Biochemist: We have a nanobody against a terminase-like family protein.

The target is: MHSTPTNLMTTASLPVDRPFFSYQHEWNSGARSRNRVLTKMRQAGADFFFAYEALNDALHTGRNQIFLGCSPAAALTVKNYMSAFLEQAAAWTHPGKIKSGKAHLELPNGAVIYFIGPESLAAALHGNVYVSEYAWADSPKNMIALAKGLSMHARYHATYYTTPSPSPEAWQEYKKLIARNSTTSMIFTAEDAATSGATLFDDEWLNTMKSELSAADWRMLFMCEWPQADKEQVA

The starting nanobody is: QLQLVESGGGLVQAGGSLRLSCTASGSVSAMGWFRQGPGKEREFVAYILVIFGTPYYADSVKGRFTISRDNAKNTLYLQMNSLKSEDTAVYYCAAQTYTNTSSLVWGKGTRVTVSS

How does it sit?

Structural biologist: The structures and changes in binding I describe are all computed, not measured. Numbering runs sequentially along each chain, with no antibody scheme. Binder A30, F34, F44, Y47, A94, Q96 and L104 gather around target W92, while binder S29 and Q96 hydrogen-bond to Q88 on the same helix. Along another target helix, binder L49 and F52 lie against Y52, and binder Y56 hydrogen-bonds to N56.

Biochemist: Does G to M at position 32 of the binder improve the fit?

Structural biologist: No, predicted binding worsens. Binder G32 only grazes target W92, and with methionine there is no reliable bound arrangement. Glycine has no side chain, so I infer that space is tight here. The parent sequence, our best so far, stays unchanged.

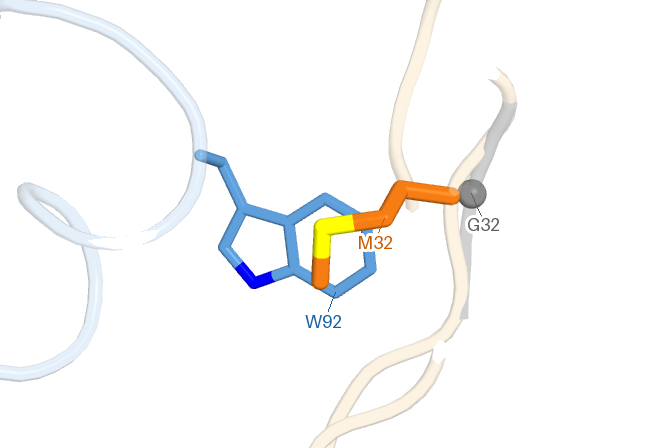
G to M at position 32 is shown on the parent's pose, with the old residue gray, the new one orange and target W92 blue. Each close-up shows one of several predicted models, with close polar atoms joined by dashes; the discussion ignores those that don't recur across predictions.

Biochemist: If we make Y to H at position 98, do we lose affinity?

Structural biologist: No, predicted affinity is about the same. Tyrosine just brushes target A12, and histidine finds no lasting partner. The binder shifts, its F52 trading target F49 for F20, while its F44 and L49 lose contacts. With no clear gain, Y98 stays.

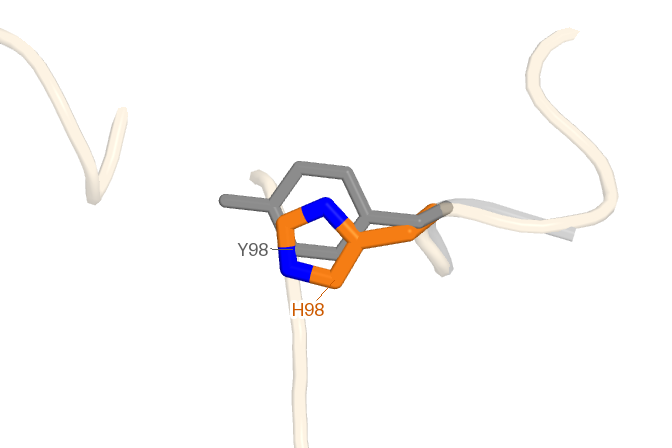
Y to H at position 98 is shown with no target residue near enough to draw.

Biochemist: What's the binding outcome of A to M at position 94?

Structural biologist: A predicted reduction. The alanine methyl rests against target W92, whereas the methionine design cannot be placed with confidence. The longer chain probably takes space the tryptophan needs.

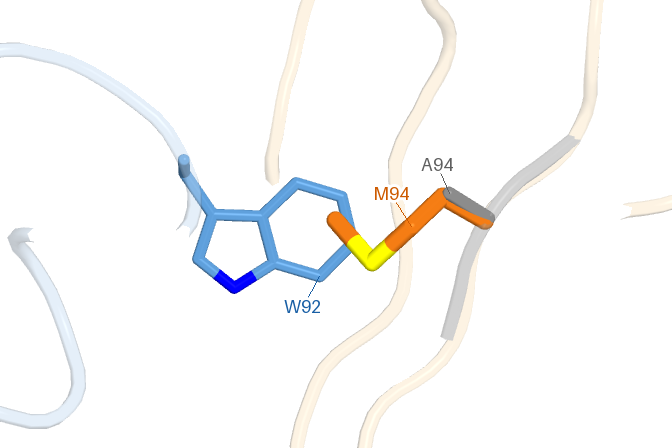
A to M at position 94 is shown on the parent's pose beside target W92.

Biochemist: Would A to M at position 95 help or hurt?

Structural biologist: It is predicted to help greatly, and this design becomes the parent sequence. Either residue only skims target W92, so direct contact doesn't explain the gain. The binder repositions, bringing its I51 against target H25 and letting its T54 hydrogen-bond to target N56. Methionine may act indirectly, through the nanobody's own packing.

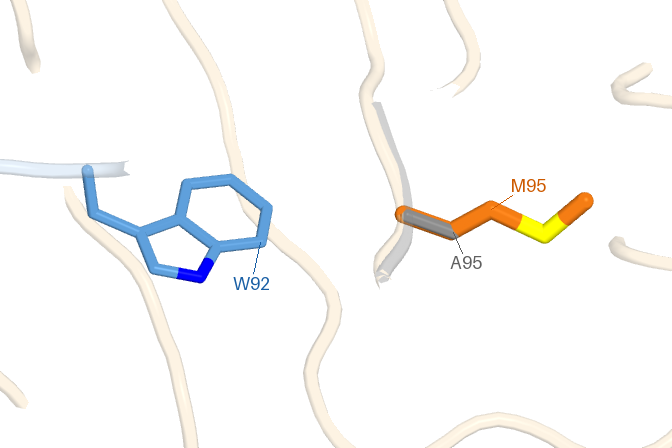
A to M at position 95 is shown with target W92.

Biochemist: How would you tag A to L at position 94: better, worse or a tie?

Structural biologist: Far worse than the new parent sequence, by prediction. Alanine's contact with target W92 gives way to an uncertain placement of the whole binder. Leucine and methionine are both hydrophobic, so size looks like their shared problem.

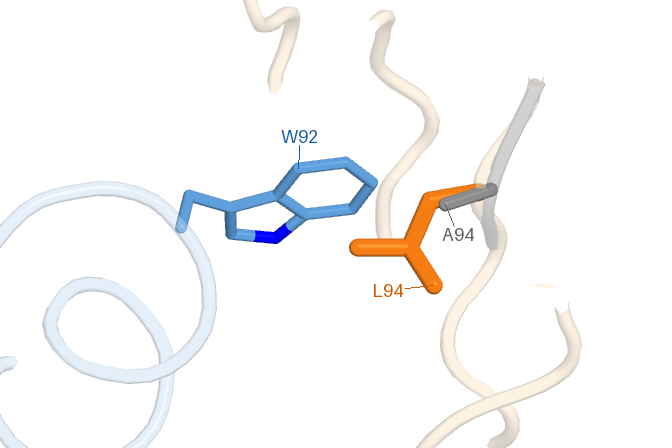
A to L at position 94 is shown on the parent's pose beside target W92.

Biochemist: Does I to S at position 51 improve complementarity?

Structural biologist: No, modelled binding weakens. Isoleucine nestles against target F20, H25 and Y52, and its backbone hydrogen-bonds to N28. Serine keeps only F20. The binder moves, and its F52 gains target F20 but leaves N28, E53 and N56. A small polar residue seems unable to fill this aromatic patch.

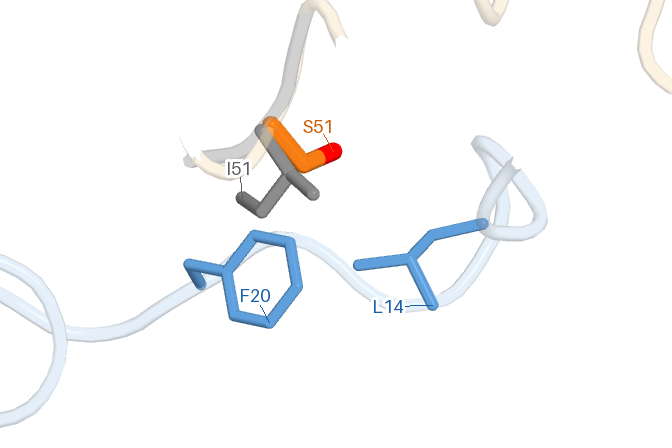
I to S at position 51 is shown with target L14 and F20.

Biochemist: Do we lose affinity with Y to V at position 47?

Structural biologist: Yes, predicted affinity falls sharply. The tyrosine lies against target W92, and valine yields no convincing complex. Its short, branched side chain presumably cannot replace the broad ring surface.

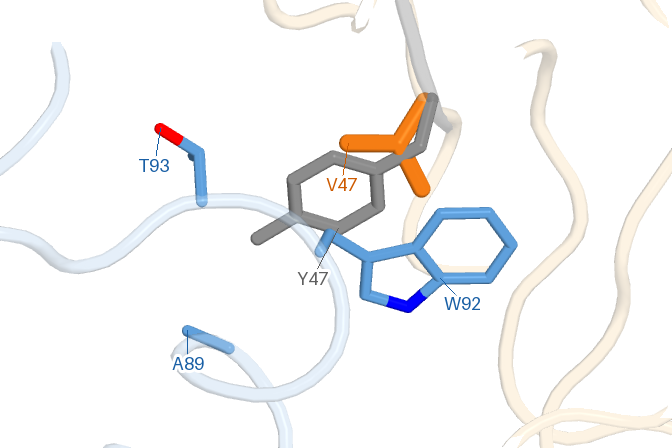
Y to V at position 47 is shown on the parent's pose with target A89, W92 and T93.

Biochemist: What happens to binding with G to F at position 32?

Structural biologist: A large computed reduction. Glycine sits at the edge of target W92, and phenylalanine, like methionine, leaves the binding mode unresolved. Crowding would explain both, though so would a backbone that needs glycine's flexibility.

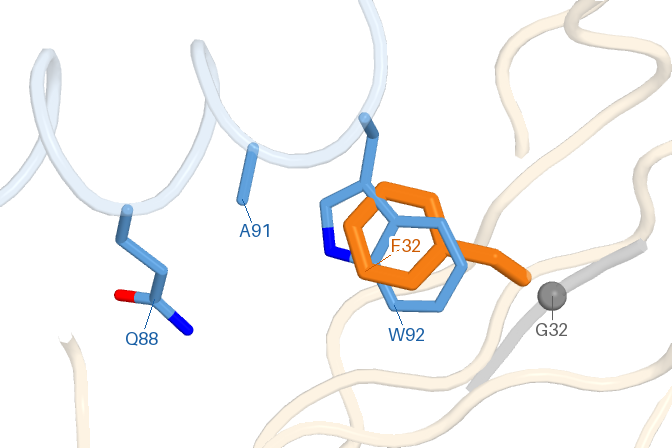
G to F at position 32 is shown on the parent's pose with target Q88, A91 and W92.

Biochemist: Would P to H at position 55 help or hurt?

Structural biologist: It is expected to hurt badly. Proline makes only glancing contact with target H60, and histidine holds on to nothing consistently. As the binder shifts, its Y98 reaches target P19, but its I51 leaves target Y52, and its S29 and T54 lose their hydrogen bonds to target Q88 and N56. Proline's rigidity may keep the neighbouring loop in shape.

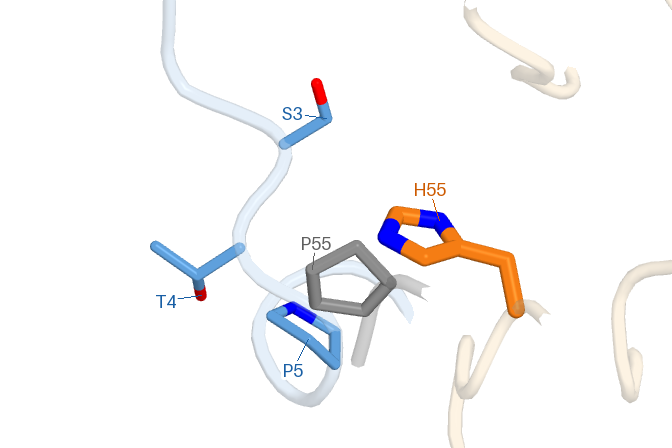
P to H at position 55 is shown with target S3, T4 and P5.

Biochemist: Better, worse or a tie for Y to W at position 47?

Structural biologist: Much worse in the prediction. Tyrosine fits against target W92, but the tryptophan design has no dependable placement. Since smaller valine and larger tryptophan both lose, this spot seems to need something close to tyrosine's shape.

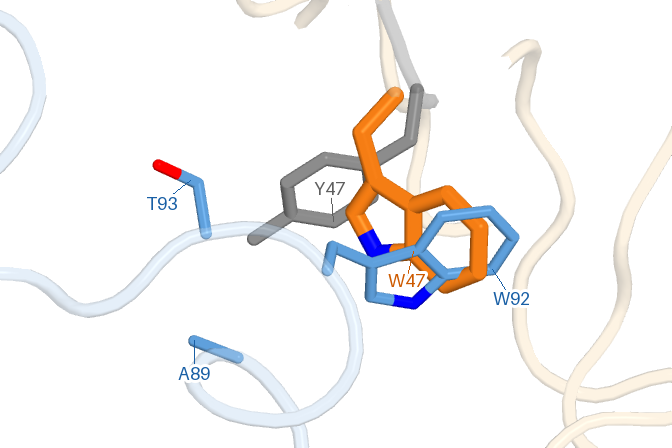
Y to W at position 47 is shown on the parent's pose with target A89, W92 and T93.

Biochemist: Does T to I at position 54 make a better match with the target?

Structural biologist: No, predicted binding worsens greatly. Threonine touches target N56 and H60 and hydrogen-bonds to N56. Isoleucine meets target Y52 instead, and the displaced binder loses contacts through I51 and F52. Both side chains are branched, so the missing hydroxyl or the added bulk is the likely cause.

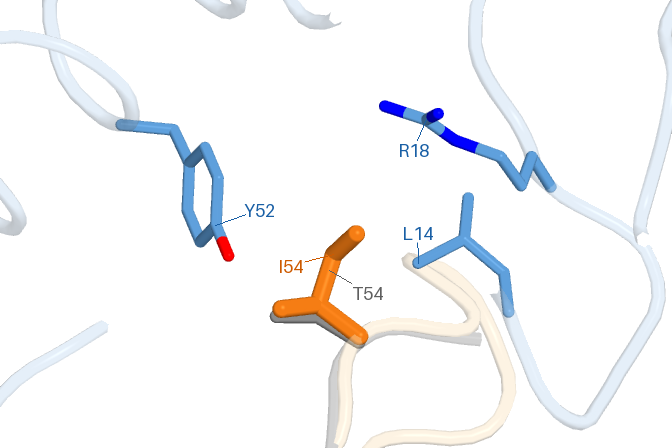
T to I at position 54 is shown with target L14, R18 and Y52.

Biochemist: If we make T to L at position 101, do we lose affinity?

Structural biologist: No, we are predicted to gain it, and the substitution joins M95 in the parent sequence. Both residues lean on target Q88, while binder Y98 now picks up target P19. Leucine may offer a better nonpolar surface for the glutamine's methylene groups.

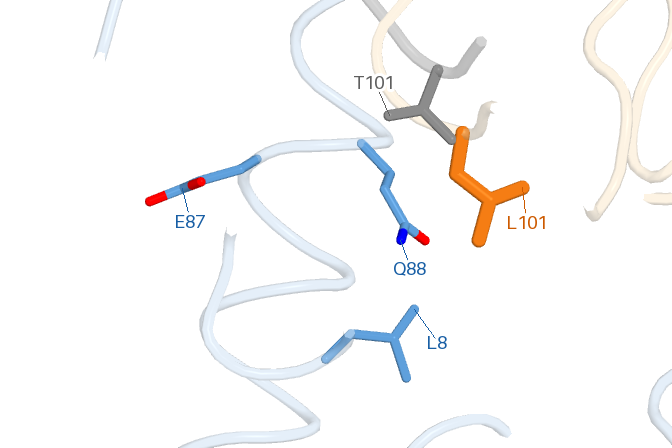
T to L at position 101 is shown with target L8, E87 and Q88.

Biochemist: What's the outcome of Q to N at position 96?

Structural biologist: A predicted improvement, also carried forward. Glutamine hydrogen-bonds to target W92 and the backbone of Q88, and rests on W92. Asparagine still hydrogen-bonds to both residues but rests on Q88, and binder L101 gains target F85. The same amide on a shorter stem may let this helix settle closer.

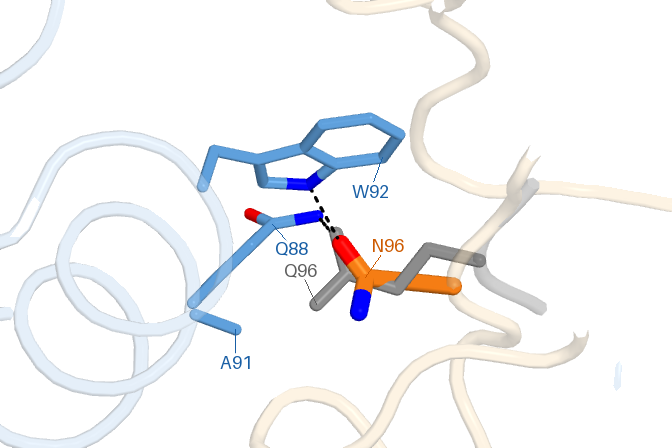
Q to N at position 96 is shown with target Q88, A91 and W92.

Biochemist: Would Y to L at position 98 help or hurt?

Structural biologist: Hurt, by a wide computed margin. In this parent sequence, tyrosine lies across target D17, P19 and F20. Leucine has no stable contact, and the binder slides, its L49 losing target N56 and its I51 losing H25 and N28. Histidine was probably tolerated earlier because the ring had yet to engage this target loop.

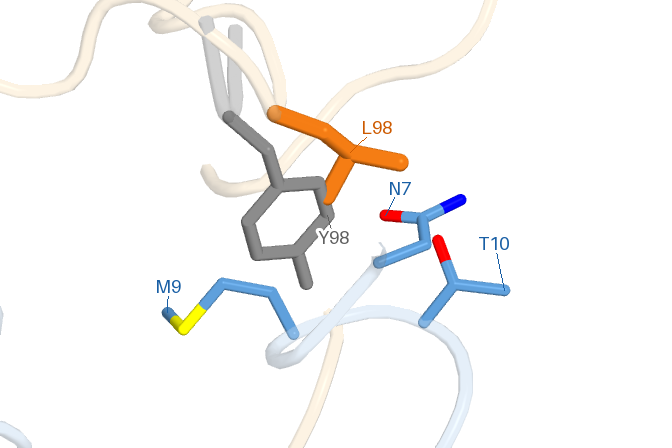
Y to L at position 98 is shown with target N7, M9 and T10.

Biochemist: Is L to H at position 101 better, worse or a tie?

Structural biologist: Worse, as modelled. Leucine covers target A84, F85 and Q88. Histidine loses F85, although it reaches L14 and hydrogen-bonds to E87 and the backbone of A84. Those bonds may not repay the cost of stripping water from a polar ring and giving up hydrophobic contact.

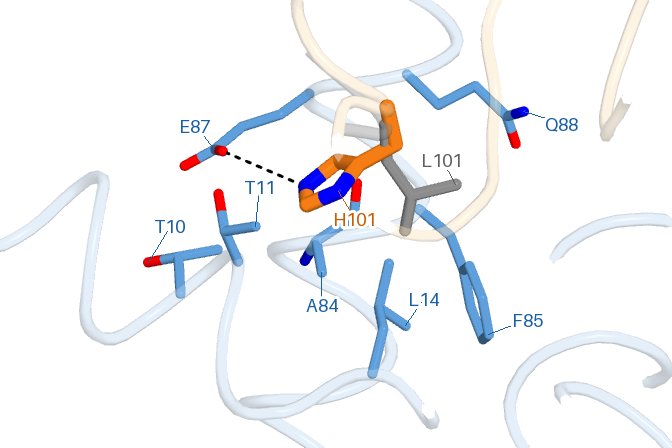
L to H at position 101 is shown with target residues including L14, A84, F85, E87 and Q88.

Biochemist: Does F to H at position 52 improve complementarity?

Structural biologist: No, predicted binding is far weaker. Phenylalanine sits among target N28, F49, Y52, E53 and N56, while histidine gives no trustworthy complex. The smaller, more polar ring is probably a poor partner for the aromatic residues there.

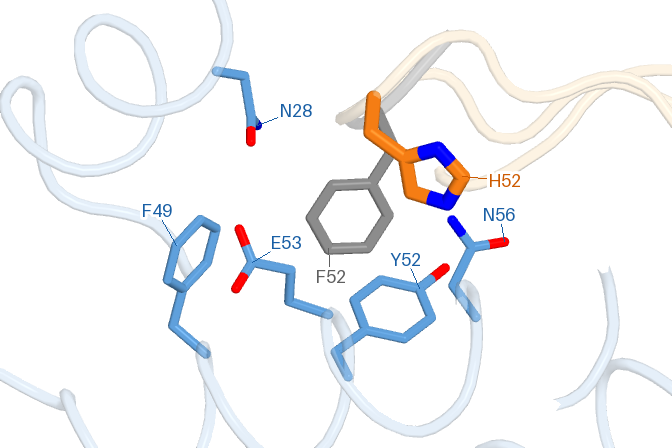
F to H at position 52 is shown on the parent's pose with target N28, F49, Y52, E53 and N56.

Biochemist: Do we lose affinity with Y to W at position 98?

Structural biologist: No, expected affinity is roughly kept. Tryptophan retains target D17 and F20, gives up P19, and reaches F48, Y52 and F85. Either large aromatic seems to serve, but the wider reach brings no clear gain, so Y98 stays.

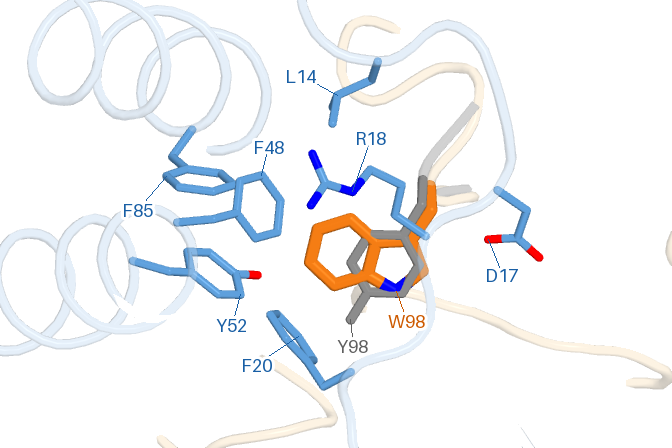
Y to W at position 98 is shown with target residues including D17, F20, F48, Y52 and F85.

Biochemist: Which design comes out best?

Structural biologist: The one combining A to M at position 95, Q to N at position 96 and T to L at position 101. It has a confidently modelled interface and is predicted to bind far better than the start.

Its sequence is: QLQLVESGGGLVQAGGSLRLSCTASGSVSAMGWFRQGPGKEREFVAYILVIFGTPYYADSVKGRFTISRDNAKNTLYLQMNSLKSEDTAVYYCAMNTYTNLSSLVWGKGTRVTVSS

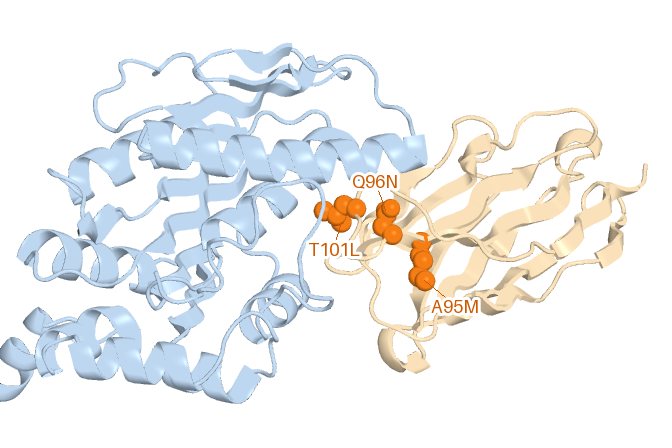
The final complex is shown with the target pale blue, the binder pale orange and the side chains that differ from the start as orange spheres.

Biochemist: So what does this target want from a binder?

Structural biologist: The predictions favor a snug pocket for target W92, lined by binder F34, F44, Y47 and L104, with G32 and A94 kept small. Methionine is favored at binder position 95, apparently for indirect reasons. Around target Q88, they favor hydrogen bonds from binder S29 and the short amide of N96, with nonpolar L101 reaching target F85.

Near target Y52, they favor hydrophobic I51 and F52 on the binder, followed by T54 and Y56 hydrogen-bonding to target N56, with P55 between them. The target loop from D17 to F20 suits a large aromatic at binder position 98.

They argue against bulk at binder positions 32 and 94, resizing Y47, replacing P55, polar residues at 51, 52 or 101, and aliphatic ones at 54 or 98. Extra contacts or hydrogen bonds alone are no guarantee of better predicted binding.